# Designing a two-helix minibinder against a Blastopirellula head decoration protein

The target is a head decoration protein from Blastopirellula, and the sequence used here may be only one domain of it. Proteins of this family are best known from tailed bacteriophages, where they attach to the outside of the viral head.

Target sequence: MSYYDAVKDNWRAFGDIEEVAYADAAGETSGVKARVIEPDEKSLAKVDGLAALPGAYATLVLWDATLAGKKPVGGGVITQFDGTKWTVQAVQGAQWNTQWRCLCIRHRA

The binder is a 66-residue minibinder that meets the target through two helices.

Starting binder sequence: SPSPESRRIIASLRIFIEMTENSIARSRREMAEDPGNEGKQRYNRDLIADLRYDIAEYRAEIAELQ

Predicted complex (target, then binder):
């Protein structure tokens, strides 16, 4: 058993998991398990002067096993159930690539 | 002239404009590199429209604070 197999479904242990859609130029998939991590005020103050715009910037963690074989890329769009959209700016793999940490900017519409 | 807090907000809005302009530039490159791909053309055209709206909103907020 690989480390990937051991942790690929650990989203089930979080109480703040939500279901989102992920889209990019190659297509869309829904049913993606995600966690929205909004930076706190102190973290925002340390990163490029972002402290003044709460809710505009977040890390959305997408679980790889729920992405139907897609890998998030810059320019991808994540849509929450309430219709809120996020454009992916950068992606970093985590936890043996079972999770994709997507640095995102929230659409204003 | 704007307060210290307003100046920090304006600086942040300008950063978001720059990042959003970079995303538009990425979308334009994808469209130029694969002009016959209707799915990519439609996706990126729609995204650019959304991102242009966001930039207009950021600029309006800056104007309100100055």
């Amino acid at each position: 058993m690989s480390y990937y197999d051991a942790v690929k479904d650990n989203w089930r242990a979080f109480g703040d998991i939500e279901e989102v859609a992920y889209a990019d130029a190659a297509g869309e998939t829904s049913g993606v398990k995600a966690r929205v991590i909004e930076p706190d005020e102190k973290s925002l103050a340390k990163v490029d002067g972002l402290a003044a715009l709460p809710g505009a910037y977040a890390t959305l963690v997408l679980w790889d096993a729920t992405l139907a074989g897609k890998k998030p890329v810059g320019g991808g769009v994540i849509t929450q159930f309430d219709g809120t959209k996020w454009t992916v700016q950068a992606v970093q793999g985590a936890q043996w690539n079972t999770q994709w940490r997507c640095l995102c900017i929230r659409h204003r519409a | 002239s704007p307060s210290p807090e307003s100046r920090r907000i304006i600086a942040s809005l300008r950063i978001f404009i720059e990042m959003t302009e970079n995303s538009i530039a990425r979308s334009r490159r994808e469209m130029a590199e694969d002009p016959g791909n209707e799915g990519k053309q439609r996706y990126n055209r729609d995204l650019i429209a959304d991102l242009r709206y966001d930039i207009a909103e950021y600029r309006a907020e800056i104007a309100e604070l100055q």

Both the structures and the binding outcomes described here came from a predictive computer model; nothing was measured at the bench.

The site on the target combines strand residues (Ala23, Asp24, Gly75 to Val77, Lys85, Thr87 to Gln89, Ile105, Arg106) with loops around Gly49 to Ala56, Gly74 and His107 to Arg108. It is largely nonpolar, with a positive charge at Arg108. In the starting model, binder helix 1 lies along the 49–56 loop and reaches Gln89 and Gly74. Binder helix 2 covers Ala23 to Ala25 and runs on to Arg108. Each trial below changed one or two binder residues in the best design so far, which I call the baseline.

## The Leu50–Leu53 loop, the Gly75 strand and Arg108

Trial 1 combined Phe16Tyr on helix 1 with Glu61Asp on helix 2, and predicted binding was stronger. Phe16 had touched the target's Leu50, Leu53, Ala56, Tyr57 and Ile105; Tyr16 kept all of these except Leu50. Asp61 held the same salt bridge to the target's Arg108 that Glu61 had made. Both replacements are conservative, which probably explains why the interface survived, but the contacts don't show where the gain came from. The pair became the new baseline.

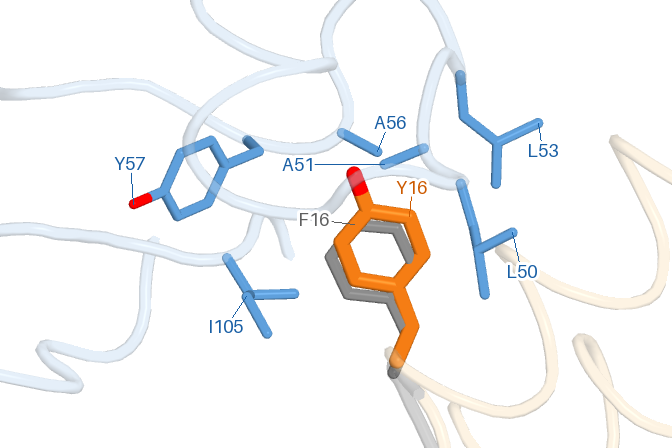
Close-up of Phe16Tyr, with the old side chain in gray, the new one in orange and the target's Leu50, Ala51, Leu53, Ala56, Tyr57 and Ile105 in blue. The close-ups each come from a single predicted structure, whose polar contacts are dashed; the text follows the consensus of the predictions, so the two can differ.

Trial 2 made a single mutation on helix 2, Leu47Gln, and predicted binding was far weaker. Leu47 had rested against the target's Gly75. Gln47 formed a hydrogen bond to the Gly75 backbone instead, while the neighboring binder residue Tyr43 lost its contact with the target's Ala23. The likely reason is polarity: one new hydrogen bond did not make up for placing a polar side chain where a greasy one had been. The baseline stayed put.

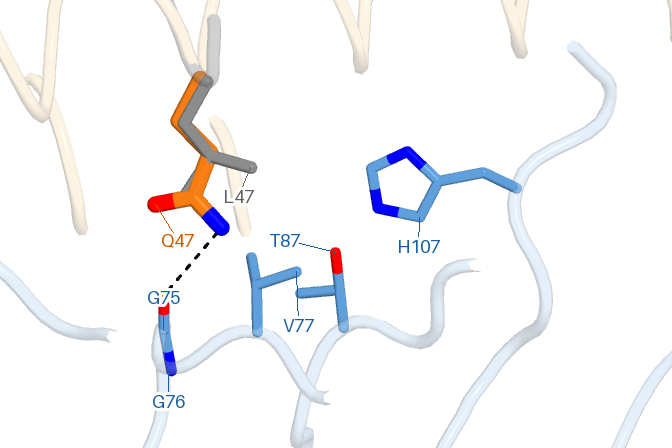
Close-up of Leu47Gln beside the target's Gly75, Gly76, Val77, Thr87 and His107.

Trial 3 paired Tyr43Met with Glu57Phe, both on helix 2, and predicted binding was far weaker. In the baseline, Tyr43 lay against the target's Ala23, Asp24 and Ala25 and hydrogen-bonded to the backbone of Ala23, Gly75 and Val77, while Glu57 sat against Arg108. The model could not place the double mutant with any confidence, so there are no new contacts to read. Met can't supply the hydrogen bonds of Tyr, and Phe lacks the negative charge of Glu; either loss may have hurt. The baseline was kept.

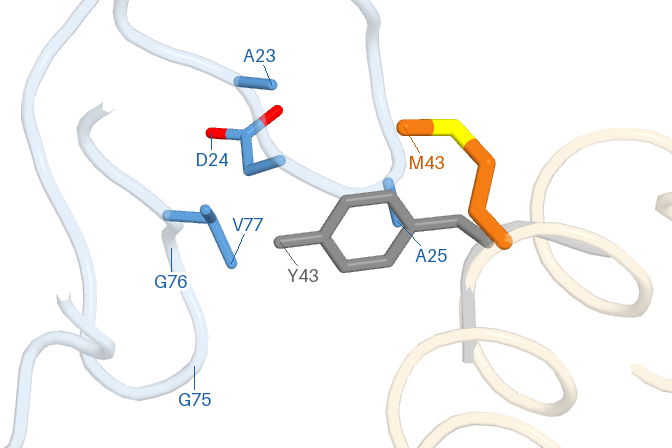
Close-up of Tyr43Met, laid onto the earlier design's pose, with the target's Ala23, Asp24, Ala25, Gly75, Gly76 and Val77.

Trial 4 joined Arg8Tyr, near the start of helix 1, to Asp61Glu, and the model predicted far weaker binding. Arg8 had no lasting contact with the target, whereas Tyr8 touched Gly49 and Ala52. Glu61 still made the salt bridge to Arg108, but the binder's Tyr16 lost its contact with the target's Ile105. On paper this is a modest trade, and the contacts don't explain so large a drop. The baseline was unchanged.

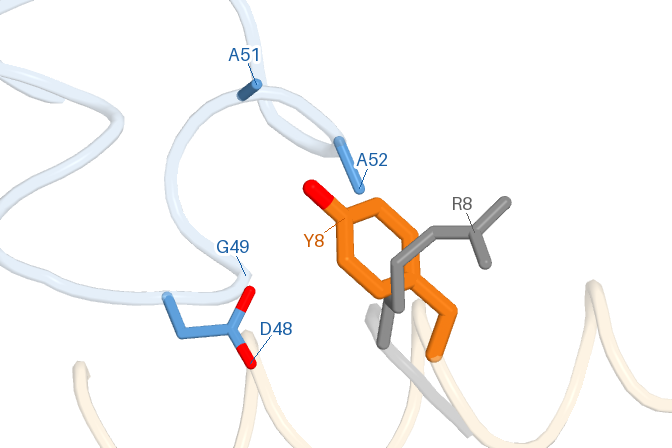
Close-up of Arg8Tyr near the target's Asp48, Gly49, Ala51 and Ala52.

## Helix 1 over Gln89 and Ile105, helix 2 over Ala23–Ala25

Trial 5 put Ser12Thr and Met19Asn together on helix 1, and predicted binding was far weaker. Thr12 looked good locally: Ser12 had touched only Leu53, while Thr12 reached Gly49, Leu50 and Leu53 and hydrogen-bonded to the Gly49 backbone. Met19, however, had covered the target's Gln89 and Ile105, and Asn19 swapped both for a hydrogen bond to Tyr57. The binder's Tyr53 also lost Arg108. A short polar side chain was probably a poor stand-in for Met19, though the trial can't separate the two mutations. The baseline did not move.

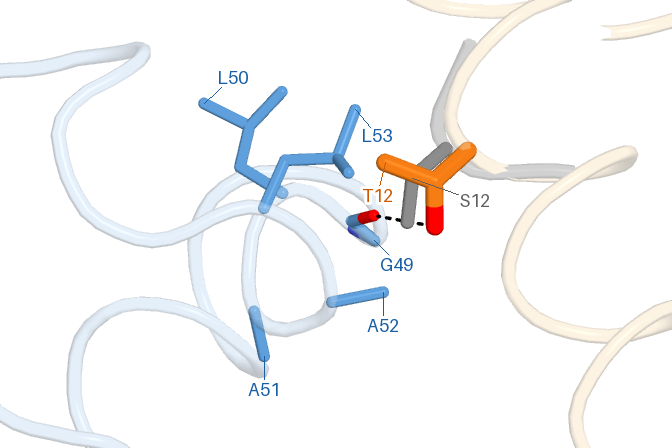
Close-up of Ser12Thr with the target's Gly49, Leu50, Ala51, Ala52 and Leu53.

Trial 6 returned to the same helix 1 position with Met19Ile alone, and predicted binding was stronger. Ile19 kept the contact with the target's Gln89 but no longer reached Ile105, and the binder's Tyr16 let go of Tyr57. The side chain stayed nonpolar, yet the contact list got shorter, so the contacts don't account for the gain. Ile19 was carried into the new baseline.

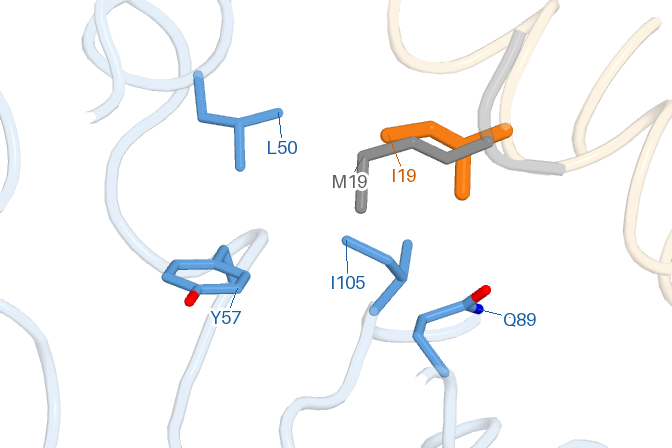
Close-up of Met19Ile with the target's Leu50, Tyr57, Gln89 and Ile105.

Trial 7 combined Ile15Gln on helix 1 with Tyr43Phe on helix 2, and predicted binding was essentially unchanged. Ile15 had touched the target's Gly49; Gln15 only grazed Leu50. Phe43 gave up Tyr43's hydrogen bonds to the backbone of Ala23, Gly75 and Val77, but it still covered Ala23, Asp24 and Ala25 and added Val77, which the binder's Leu47 now touched too. Keeping an aromatic ring at position 43 probably preserved most of what mattered there. With no gain, the earlier baseline was retained.

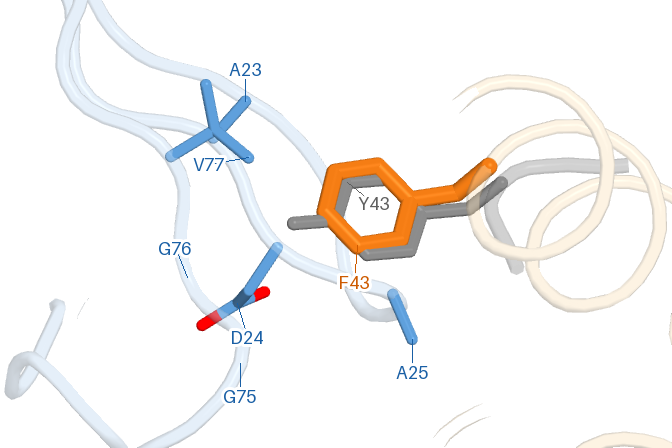
Close-up of Tyr43Phe with the target's Ala23, Asp24, Ala25, Gly75, Gly76 and Val77.

## The Gly74 edge, the Gly75–Val77 strand and the Arg108 end

Trial 8 paired Arg26Leu on helix 1 with Asp61Ile on helix 2, and predicted binding was far weaker. Arg26 had lain against the target's Gly74, and Asp61 had held the salt bridge to Arg108. The model found no placement it trusted for the mutant. Ile cannot pair with a positive charge, so losing that salt bridge is a plausible part of the cause, but Arg26Leu may have contributed as well. The baseline remained.

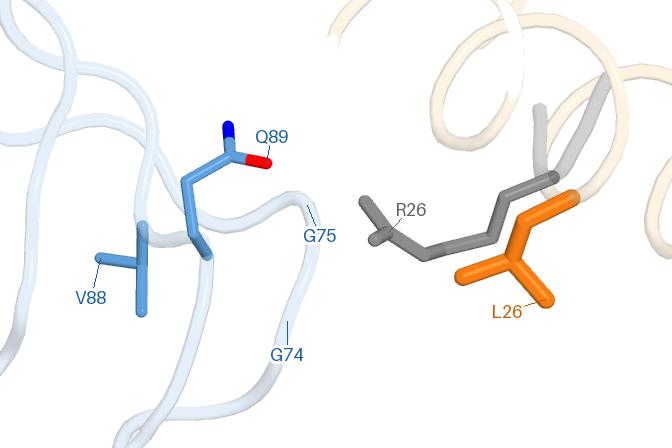
Close-up of Arg26Leu near the target's Gly74, Gly75, Val88 and Gln89.

Trial 9 introduced two lysines, Arg8Lys and Leu47Lys, and again predicted binding was far weaker. Arg8 had only brushed the target's Ala52, while Leu47 made light contacts with Gly75, Val77, Thr87 and His107. No reliable pose emerged for the mutant. Since Arg8Lys preserves the charge, the likelier problem is a charged side chain at position 47, though the pair was never split. The baseline carried on.

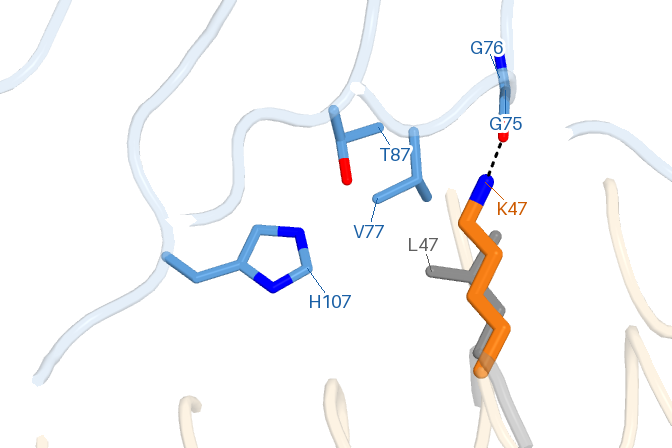
Close-up of Leu47Lys with the target's Gly75, Gly76, Val77, Thr87 and His107.

Trial 10 tested Arg26Val by itself, and predicted binding was weaker, a plain loss rather than a collapse. Arg26 had rested on the target's Gly74; Val26 made no lasting contact with the target at all. Val is much shorter than Arg, which probably explains the lost contact. The baseline kept Arg26.

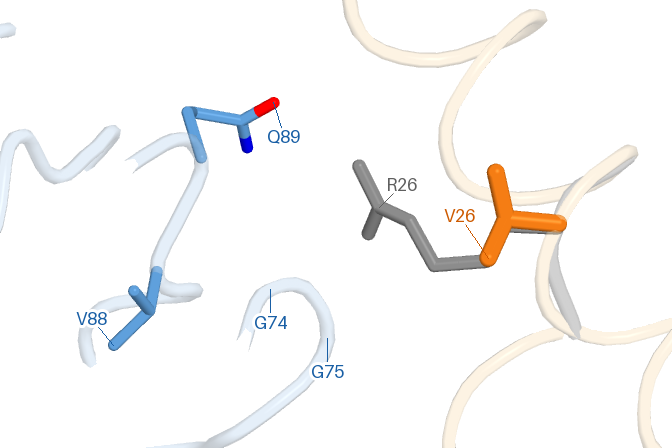
Close-up of Arg26Val near the target's Gly74, Gly75, Val88 and Gln89.

Trial 11 changed two helix 1 residues, Leu13Gly and Ile19Leu, and predicted binding was far weaker. Leu13 had sat against the target's Leu53, which Gly13 could only graze. Leu19 made slight contacts with Lys46, Gln89 and Ile105 in place of Ile19's firmer one with Gln89. The binder's Tyr16 gained a hydrogen bond to the Arg106 backbone but lost Leu50 and Leu53, and Tyr53 lost Arg108. Gly has no side chain to fill the space Leu13 left, a likely contributor, but Ile19Leu can't be cleared. The baseline stood.

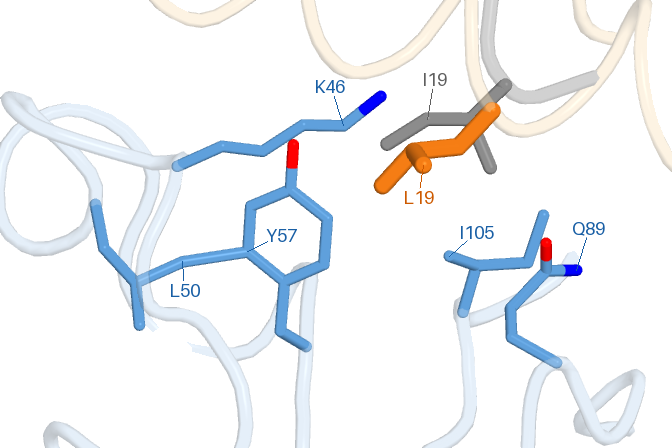
Close-up of Ile19Leu with the target's Lys46, Leu50, Tyr57, Gln89 and Ile105.

Trial 12 brought Arg26Leu together with Asp50Gly on helix 2; the model predicted far weaker binding. Arg26 had contacted the target's Gly74, and Asp50 lightly touched Lys85 and His107. The mutant's pose was too uncertain to interpret. Gly removes Asp50's negative charge near Lys85 and also tends to loosen helices, so either mutation could be to blame. The baseline was left alone.

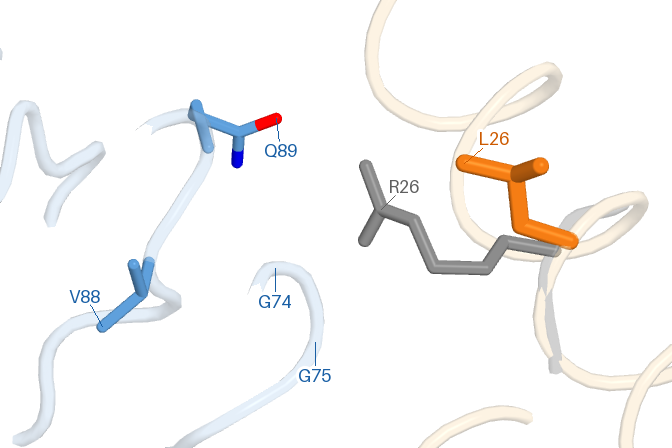
Close-up of Arg26Leu, laid onto the earlier design's pose, with the target's Gly74, Gly75, Val88 and Gln89.

Trial 13 made only Asp61Asn, and predicted binding was far weaker. Asp61 had formed the salt bridge to the target's Arg108. In the mutant model the binder sat differently on the target, leaving Asn61 with faint contacts to Met1, Ser2 and Ala6. Asn is close to Asp in size but carries no charge, so the lost charge is the probable cause. Asp61 stayed in the baseline.

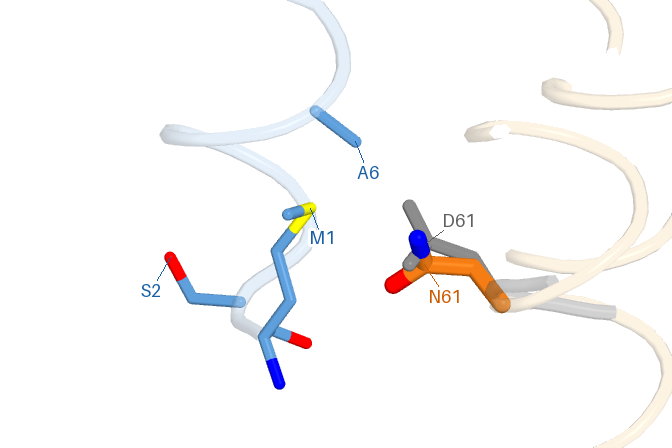
Close-up of Asp61Asn, with the old binder laid onto the new pose and the target's Met1, Ser2 and Ala6 drawn.

Trial 14 coupled Ser23Tyr on helix 1 with Glu57Asp on helix 2, and predicted binding was far weaker. Ser23 had hydrogen-bonded to the target's Gln89, and Glu57 had lain against Arg108. The model gave no dependable pose. Tyr is far bulkier than Ser and may not fit beside Gln89, whereas Glu57Asp keeps the charge but shortens the reach; the two effects can't be told apart. The baseline was not replaced.

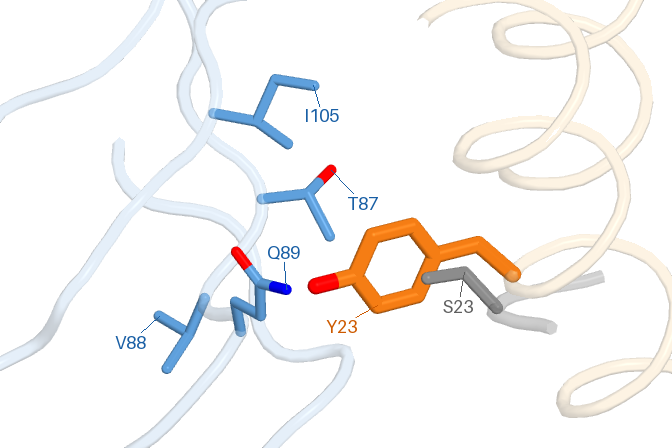
Close-up of Ser23Tyr with the target's Thr87, Val88, Gln89 and Ile105.

## Leu50, Arg108 and Ala25

Trial 15 combined Tyr16Leu with Asp61Glu, and predicted binding was stronger. Tyr16 had touched the target's Leu50, Leu53, Ala56 and Ile105 and hydrogen-bonded to the Leu50 backbone. Leu16 kept only Leu50 and Ile105, but the binder's Ser12 and Ile15 now reached Leu50 too, while Ile19 lost Gln89. Glu61 maintained the salt bridge to Arg108. The smaller Leu may have left room for its neighbors at Leu50, though the gain belongs to the pair. Both mutations entered the new baseline.

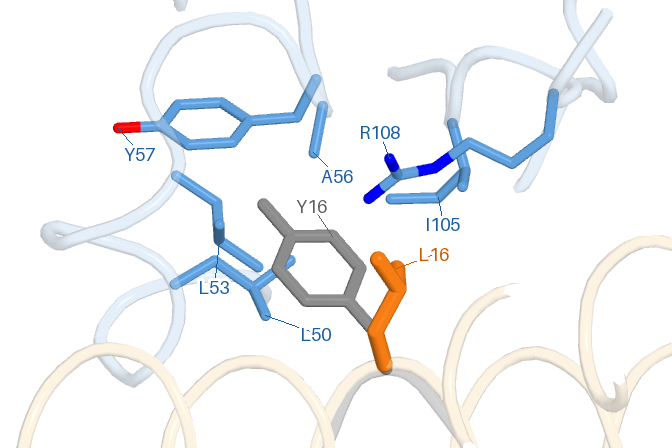
Close-up of Tyr16Leu with the target's Leu50, Leu53, Ala56, Tyr57, Ile105 and Arg108.

Trial 16 paired Arg26Tyr with Tyr58Trp, and predicted binding was far weaker. Tyr26 merely skimmed the target's Gly74, where Arg26 had made a fuller contact. Trp58 still lay against Arg108, the binder's Glu57 gained a salt bridge to Arg108, and Leu51 picked up His107, but Leu16 lost Leu50. The extra contacts around Arg108 clearly didn't rescue the design, and the contacts alone don't explain the size of the fall. The baseline was kept.

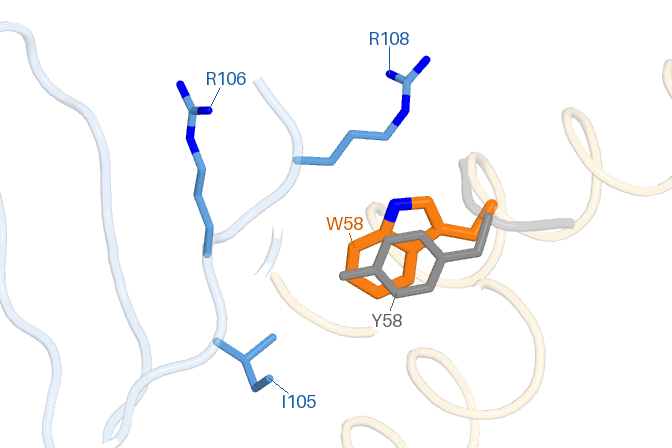
Close-up of Tyr58Trp with the target's Ile105, Arg106 and Arg108.

Trial 17 changed Lys40Tyr alone on helix 2, and predicted binding was about the same. Tyr40 covered the target's Ala25 just as Lys40 had, while the binder's Tyr43 lost its hydrogen bond to the Val77 backbone. Ala25 is small and uncharged, so it probably makes little demand on the side chain above it. Lys40 remained in the baseline.

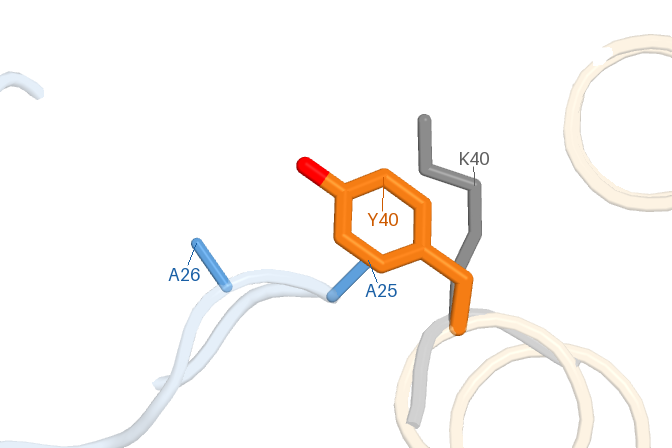
Close-up of Lys40Tyr with the target's Ala25 and Ala26.

The best design overall was therefore the baseline set in trial 15. It differs from the start by Phe16Leu and Met19Ile, with position 61 back to Glu, and its predicted binding is far stronger than the starting design's.

Final binder sequence: SPSPESRRIIASLRILIEITENSIARSRREMAEDPGNEGKQRYNRDLIADLRYDIAEYRAEIAELQ

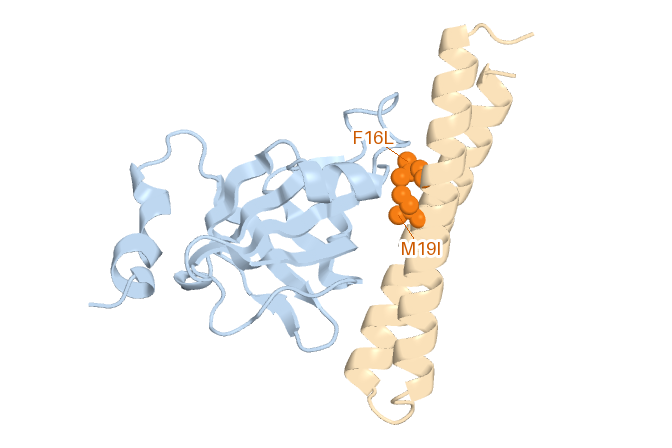
The whole final complex, with the target in pale blue, the binder in pale orange and the side chains that differ from the start as orange spheres.

## What this target wants from a binder

The predictions favor an acidic residue at binder position 61, facing the target's Arg108. Asp and Glu both appeared in improved designs, while Asn alone was far weaker. Position 47, by the target's Gly75, favors Leu: Gln failed alone and Lys failed in a pair. Position 26 favors Arg against Gly74, since Val alone was weaker and Leu and Tyr fell far in pairs.

Along the target's 49–56 loop and Ile105, position 16 accepts a sizeable, mostly nonpolar side chain, with Leu in the best design. Position 19 favors Ile over Met; Asn and Leu did badly there, but only alongside other mutations. Leu13 also looks worth keeping, on the evidence of one paired trial.

Position 43 seems to want an aromatic ring over Ala23 to Ala25: Phe held level in a pair, while Met was in a failed one. Position 40 is tolerant, taking Lys or Tyr. Ser23 and Glu57 are best left alone, though they were changed only in pairs. The main things to avoid are removing the charge opposite Arg108 and putting polar or charged groups at position 47. An added contact or hydrogen bond is no guarantee of stronger predicted binding.